# Fitting a nanobody to a helical patch on a Gcp-like protein

A protein surface rich in leucine, isoleucine and aromatic rings offers few side chains for hydrogen bonding or charge pairing. Such a site posed the problem here, on a Gcp-like domain-containing protein from Candidatus Gottesmanbacteria: how should a binder cover mostly nonpolar helices with polar residues scattered around them? All structures and binding effects were computed, not measured, and may be mistaken.

Target sequence: MNCKLYFDSSDSFNIIVRLYKQDKLLVEKTKLQKFTSQALLPLINQVCQTAKIKITHISAVEFNTGPGSYTGLKVGAAIANTLGWFLKIPVNGKINIPIEPVYQ

Starting nanobody (VHH): QVQLVETGGGLVQPGGSLKLSCAASGSIISFFASGWYRQAPGKQRELVATMVGEDPKNSEDSVKGRFTISRDNAKNTVYLQMNSLKPEDTAVYYCNAVLEENPGVNYWGQGTQVTVSS

Residues are numbered sequentially along each chain, not by an antibody scheme. At the start, the nanobody met the target with its three binding loops, CDR1 to CDR3, and part of its framework. Each mutant made one substitution in the best design so far and was compared with that design.

## CDR1 and CDR3 against the helices

In the alanine 33 to methionine mutant, the predicted interaction with the target was greatly weakened. Ala33, in CDR1, had rested against target Phe86, and with methionine no reliable complex could be modelled. Although both side chains are nonpolar, there was probably room beside the ring only for a small one.

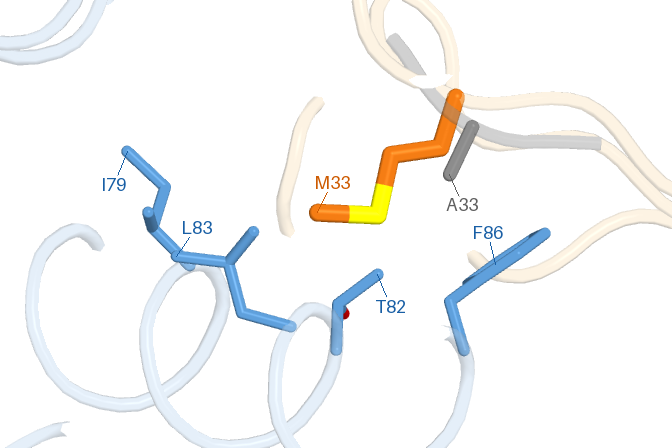
Alanine 33 to methionine beside target Ile79, Thr82, Leu83 and Phe86, with the old side chain in gray, the new in orange and target residues in blue. Only one of the repeated predictions is pictured each time, with dashes for its possible hydrogen bonds; the text follows the consensus of the predictions, so the two can differ.

Proline 103 to glycine, in CDR3, had a strongly unfavorable predicted effect. Proline had lain against target Ile79, whereas the mutant found no convincing binding position. Glycine has no side chain to cover an isoleucine and lets a loop move more freely; either could have mattered.

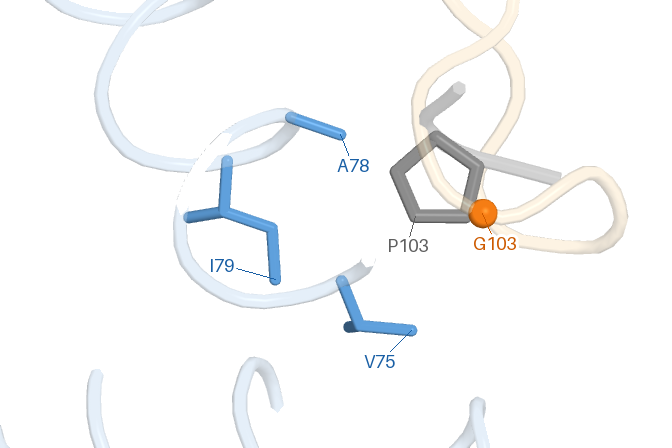
Proline 103 to glycine, overlaid on the earlier pose, near target Val75, Ala78 and Ile79.

For modelled binding, serine 34 to lysine was highly detrimental. This CDR1 serine had only grazed target Phe86, yet lysine left the docking uncertain. A long, charged side chain may have been hard to accommodate so near the interface.

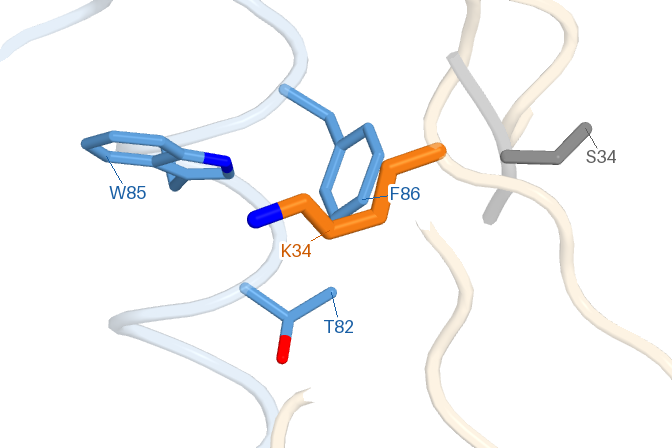
Serine 34 to lysine, overlaid on the earlier pose, near target Thr82, Trp85 and Phe86.

The glutamate 100 to valine mutant was predicted to bind about as tightly as the best design so far. In CDR3, glutamate had leaned on target Leu41, which the shorter valine hardly reached. Any benefit of removing a charge beside leucine may have been offset by poorer contact. The starting design remained in place.

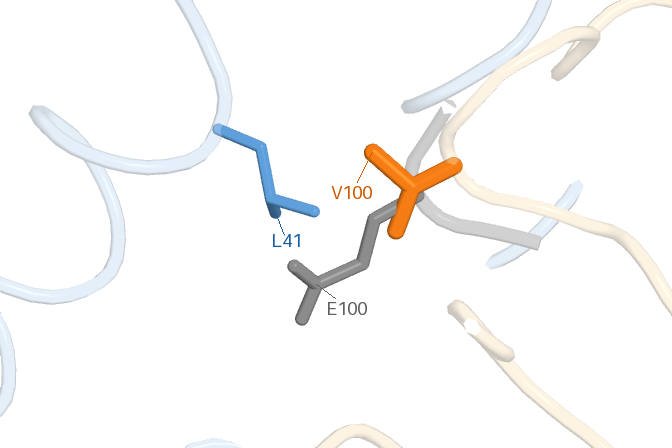
Glutamate 100 to valine beside target Leu41.

With asparagine 106 changed to glutamine, the computed interaction was strengthened. Asparagine, in CDR3, had just brushed target Trp85, while glutamine settled against it. One extra methylene apparently supplied the reach, outweighing the loss of a hydrogen bond from binder Asn96 to the same tryptophan. Gln106 was carried forward.

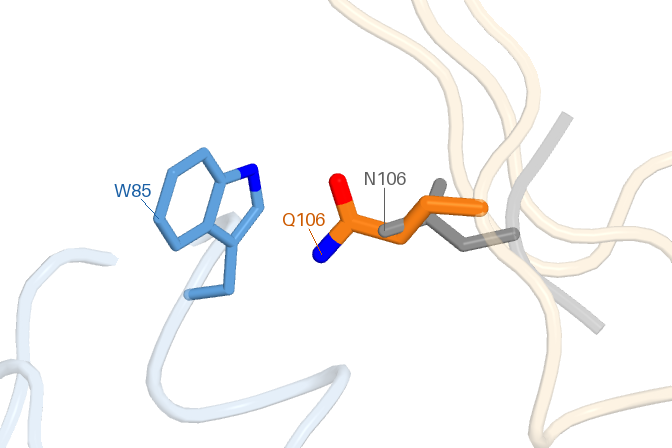
Asparagine 106 to glutamine beside target Trp85.

## CDR2 near target Thr56

The predicted effect of aspartate 55 to leucine was unfavorable. Aspartate had contacted target Lys54 and Thr56 and hydrogen-bonded to the backbone of target Ile55. Leucine kept only the Lys54 contact. This polar edge seemed to suit a side chain able to accept a hydrogen bond.

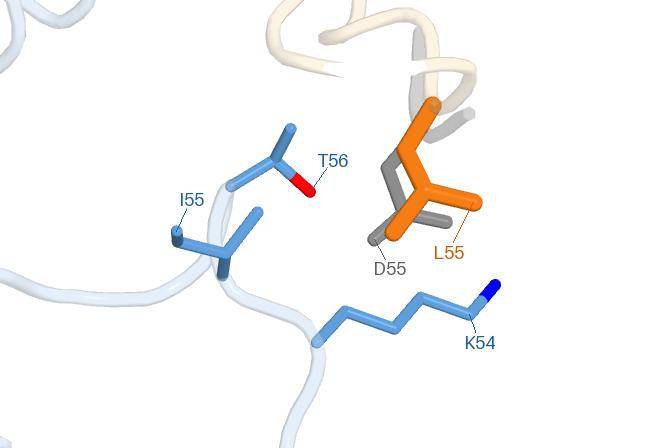
Aspartate 55 to leucine beside target Lys54, Ile55 and Thr56.

Proline 56 to tyrosine was very detrimental to predicted binding. Proline had scarcely met target Thr56; tyrosine pressed against Thr56 and Leu87 and hydrogen-bonded to the backbone of target Phe86. However, the nanobody shifted, separating its Tyr37, Leu47 and Val52 from target Trp85, Lys88 and Ile55, respectively. The local gains apparently cost more elsewhere.

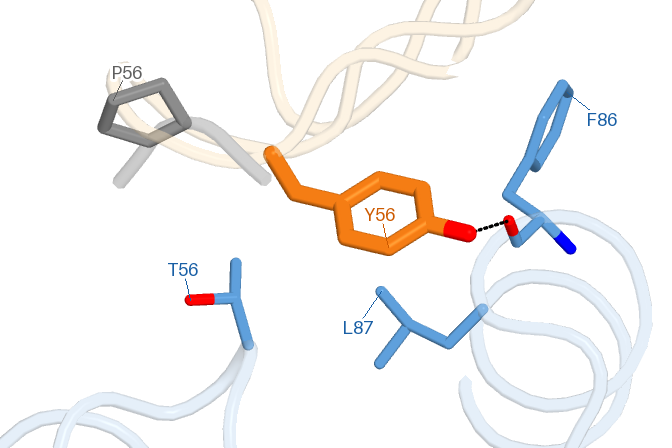
Proline 56 to tyrosine beside target Thr56, Phe86 and Leu87.

## The helical face from Leu41 to Phe86

The valine 98 to glycine mutant was expected to bind far less tightly than the best design so far. This CDR3 valine had covered target Thr82 and Phe86, but glycine retained only a faint touch on Phe86. Binder Pro103 also lost contact with target Ala78. The hydrogen bond from binder Asn96 to target Trp85 returned, but seemingly could not make up for the missing nonpolar bulk.

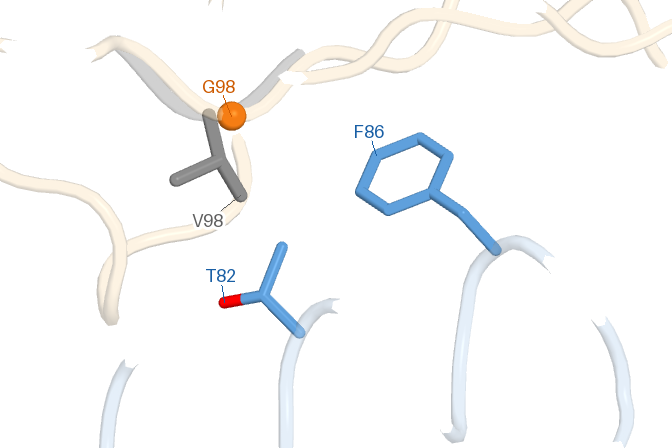
Valine 98 to glycine beside target Thr82 and Phe86.

In the phenylalanine 32 to asparagine mutant, the modelled interaction was much weakened. The CDR1 ring had spanned target Leu41, Ile79, Thr82 and Leu83, and without it no dependable complex emerged. A small polar amide was presumably a poor cover for this broad, greasy patch.

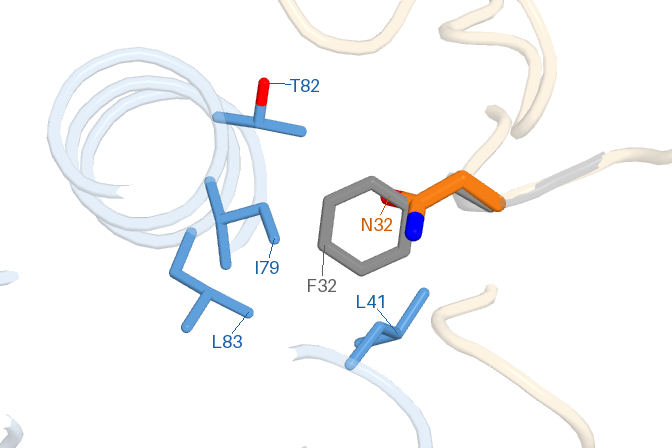
Phenylalanine 32 to asparagine, overlaid on the earlier pose, near target Leu41, Ile79, Thr82 and Leu83.

Threonine 50 to aspartate, in CDR2, was computed to be unfavorable for binding. Both residues lay against target Phe86. In the mutant, binder Val52 also reached Phe86, Asp55 formed a salt bridge with target Lys54, and Lys57 hydrogen-bonded to the backbone of target Thr56. Meanwhile, binder Tyr37 lost its hydrogen bond to target Trp85, and Leu47 left target Lys88. These framework losses, or the cost of putting a carboxylate against a ring, may have outweighed the gains.

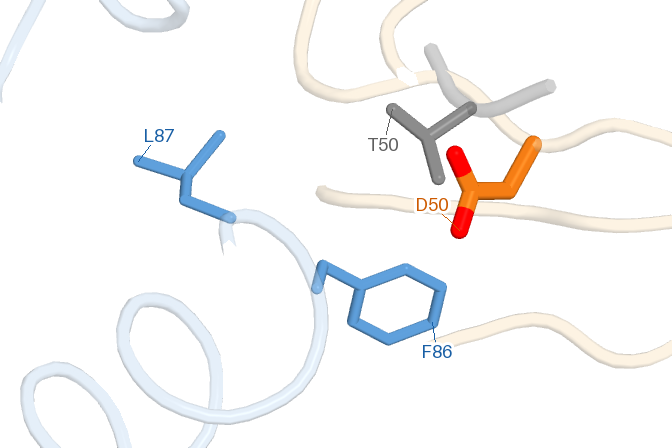
Threonine 50 to aspartate beside target Phe86 and Leu87.

For predicted binding, glutamine 106 to glutamate was detrimental. Glutamate hydrogen-bonded to target Trp85 instead of lying against it, and binder Tyr37 also stopped packing on that ring. Together with the asparagine result, this suggested that the position needed both length and a neutral tip.

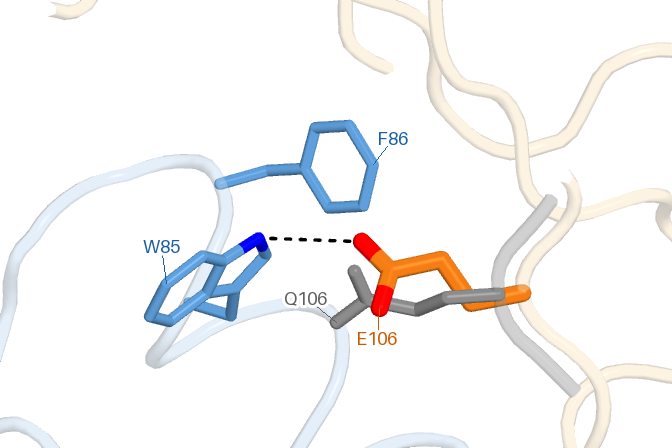
Glutamine 106 to glutamate beside target Trp85 and Phe86.

The glycine 35 to valine mutant was predicted to bind much less tightly than the best design so far. Glycine, in CDR1, had made only marginal contact with target Phe86, and valine gave no trustworthy arrangement of the two proteins. A branched side chain probably crowded the ring or the nanobody itself.

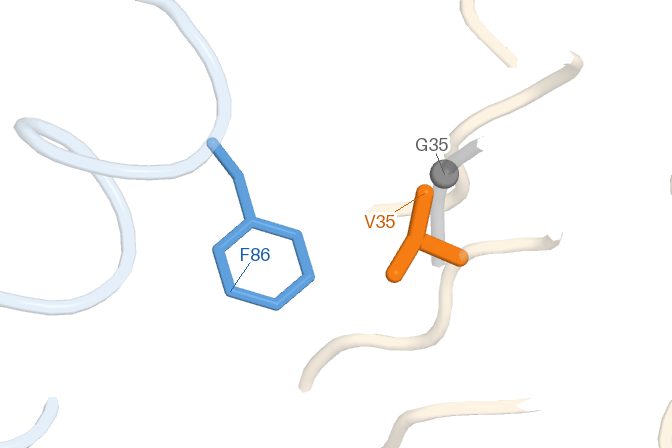
Glycine 35 to valine, shown with target Phe86.

## Around target Ile79 and Ile55

With proline 103 changed to leucine, the predicted interaction was strengthened. Proline had by then contacted target Ala78 and Ile79, with a backbone hydrogen bond to target Thr82. Leucine kept only Ile79, while binder Val52 gained target Thr56. These contacts did not clearly explain the improvement, though the contrast with glycine suggested a need for nonpolar bulk more than rigidity. Leu103 joined Gln106 in the best design so far.

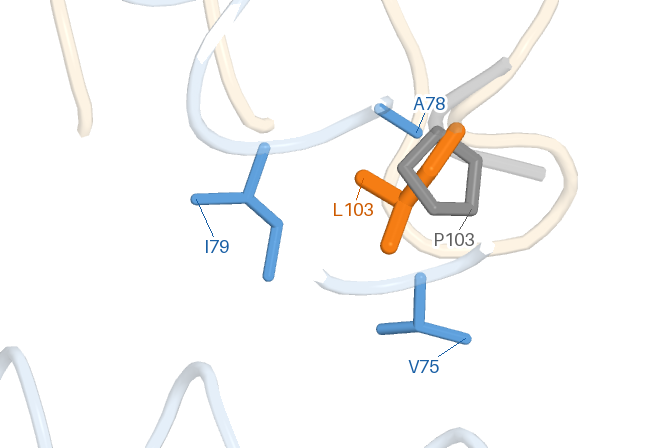
Proline 103 to leucine beside target Val75, Ala78 and Ile79.

Valine 52 to phenylalanine had a strongly unfavorable computed effect. This CDR2 valine had touched target Ile55, Thr56 and Leu87, and the ring added Thr82, Leu83 and Phe86. But binder Phe32 lost target Leu83, and binder Thr50 lost a hydrogen bond to the Phe86 backbone. The ring likely intruded on space its neighbours already used.

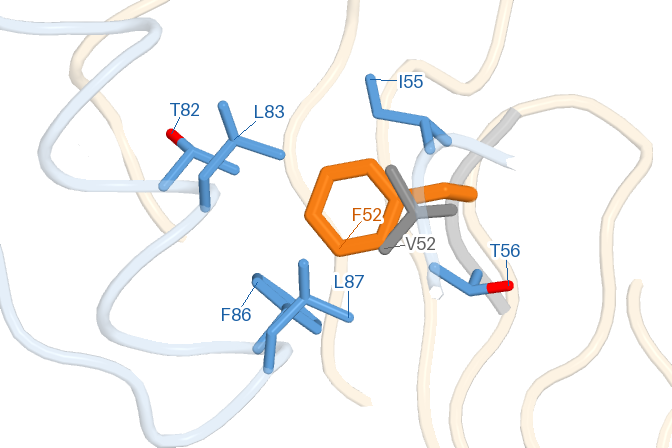
Valine 52 to phenylalanine among target Ile55, Thr56, Thr82, Leu83, Phe86 and Leu87.

Phenylalanine 32 to lysine was severely detrimental to modelled binding. The ring's contacts with target Leu41, Ile79, Thr82 and Leu83 gave way to an unresolved binding mode. As with asparagine, a polar group seemed unsuited to this patch, even on a long hydrocarbon stem.

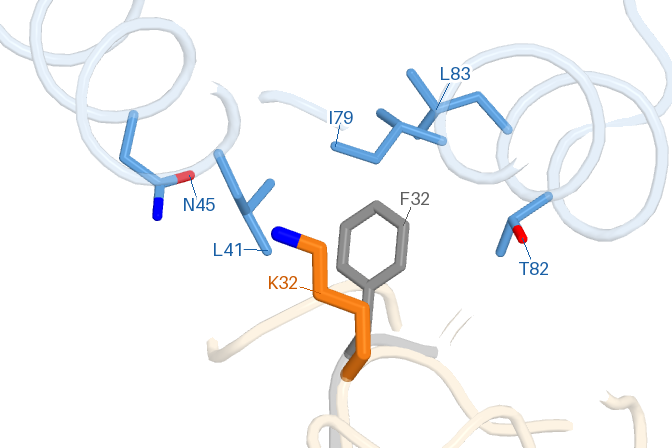
Phenylalanine 32 to lysine, overlaid on the earlier pose, near target Leu41, Asn45, Ile79, Thr82 and Leu83.

The valine 98 to arginine mutant was expected to bind far more weakly than the best design so far. Where valine had fitted against target Thr82 and Phe86, arginine produced no credible docking. Glycine had probably been too small here, and arginine too long and charged.

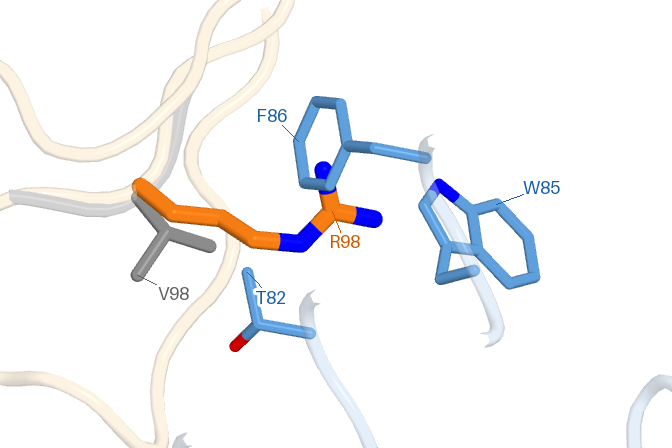
Valine 98 to arginine, overlaid on the earlier pose, near target Thr82, Trp85 and Phe86.

In the glycine 53 to phenylalanine mutant, the predicted interaction was strengthened. This CDR2 glycine had made no consistent target contact, whereas the ring lay across target Leu41, Ile44, Asn45 and Ile55. Binder Asp55 gained packing against Ile55, and Val52 let go of target Thr56. Unlike the ring at position 52, this one appeared to fill vacant, largely nonpolar space. Phe53 was kept.

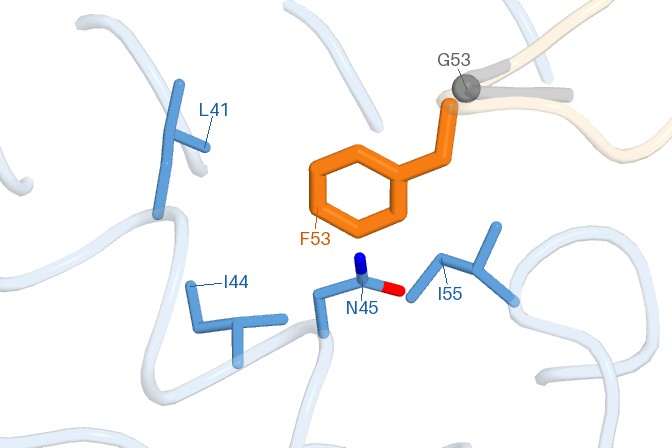
Glycine 53 to phenylalanine beside target Leu41, Ile44, Asn45 and Ile55.

## The whole interface

The best design overall combined glycine 53 to phenylalanine, proline 103 to leucine and asparagine 106 to glutamine. It was predicted to bind far better than the start, with a confidently modelled interface.

Final nanobody: QVQLVETGGGLVQPGGSLKLSCAASGSIISFFASGWYRQAPGKQRELVATMVFEDPKNSEDSVKGRFTISRDNAKNTVYLQMNSLKPEDTAVYYCNAVLEENLGVQYWGQGTQVTVSS

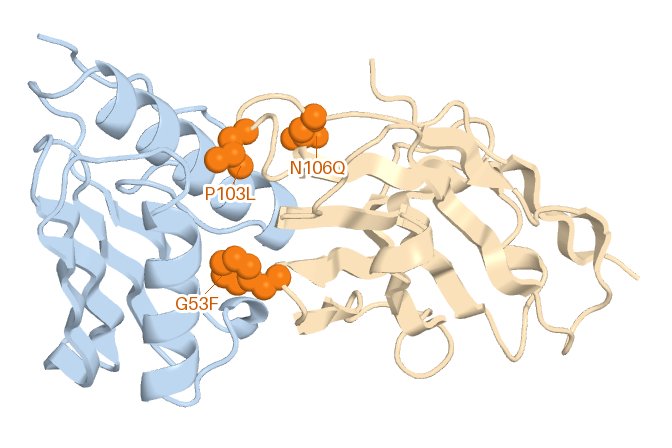
The final complex, with the target in pale blue, the binder in pale orange and the side chains that differ from the start as orange spheres.

The predictions favored nonpolar cover sized to the available space. On the binder, that meant aromatic rings at 32, over target Leu41, Ile79, Thr82 and Leu83, and at 53, reaching target Ile44 and Ile55. It also meant leucine at 103 against target Ile79, and compact valines at 52 and 98 against target Leu87 and Phe86, respectively.

Polar residues were favored in specific roles: binder Asp55 and Thr50 hydrogen-bonded to the target backbone, while neutral Gln106 both lay against target Trp85 and hydrogen-bonded to it in the final model. Framework Tyr37 and Leu47 met target Trp85 and Lys88, though neither was varied.

The predictions argued against enlarging binder positions 33 to 35 near target Phe86, placing charges at 32, 50, 98 or 106, and trimming 98 or 103 to glycine. They also disfavored rings at 52 and 56, where new contacts came at the expense of established ones.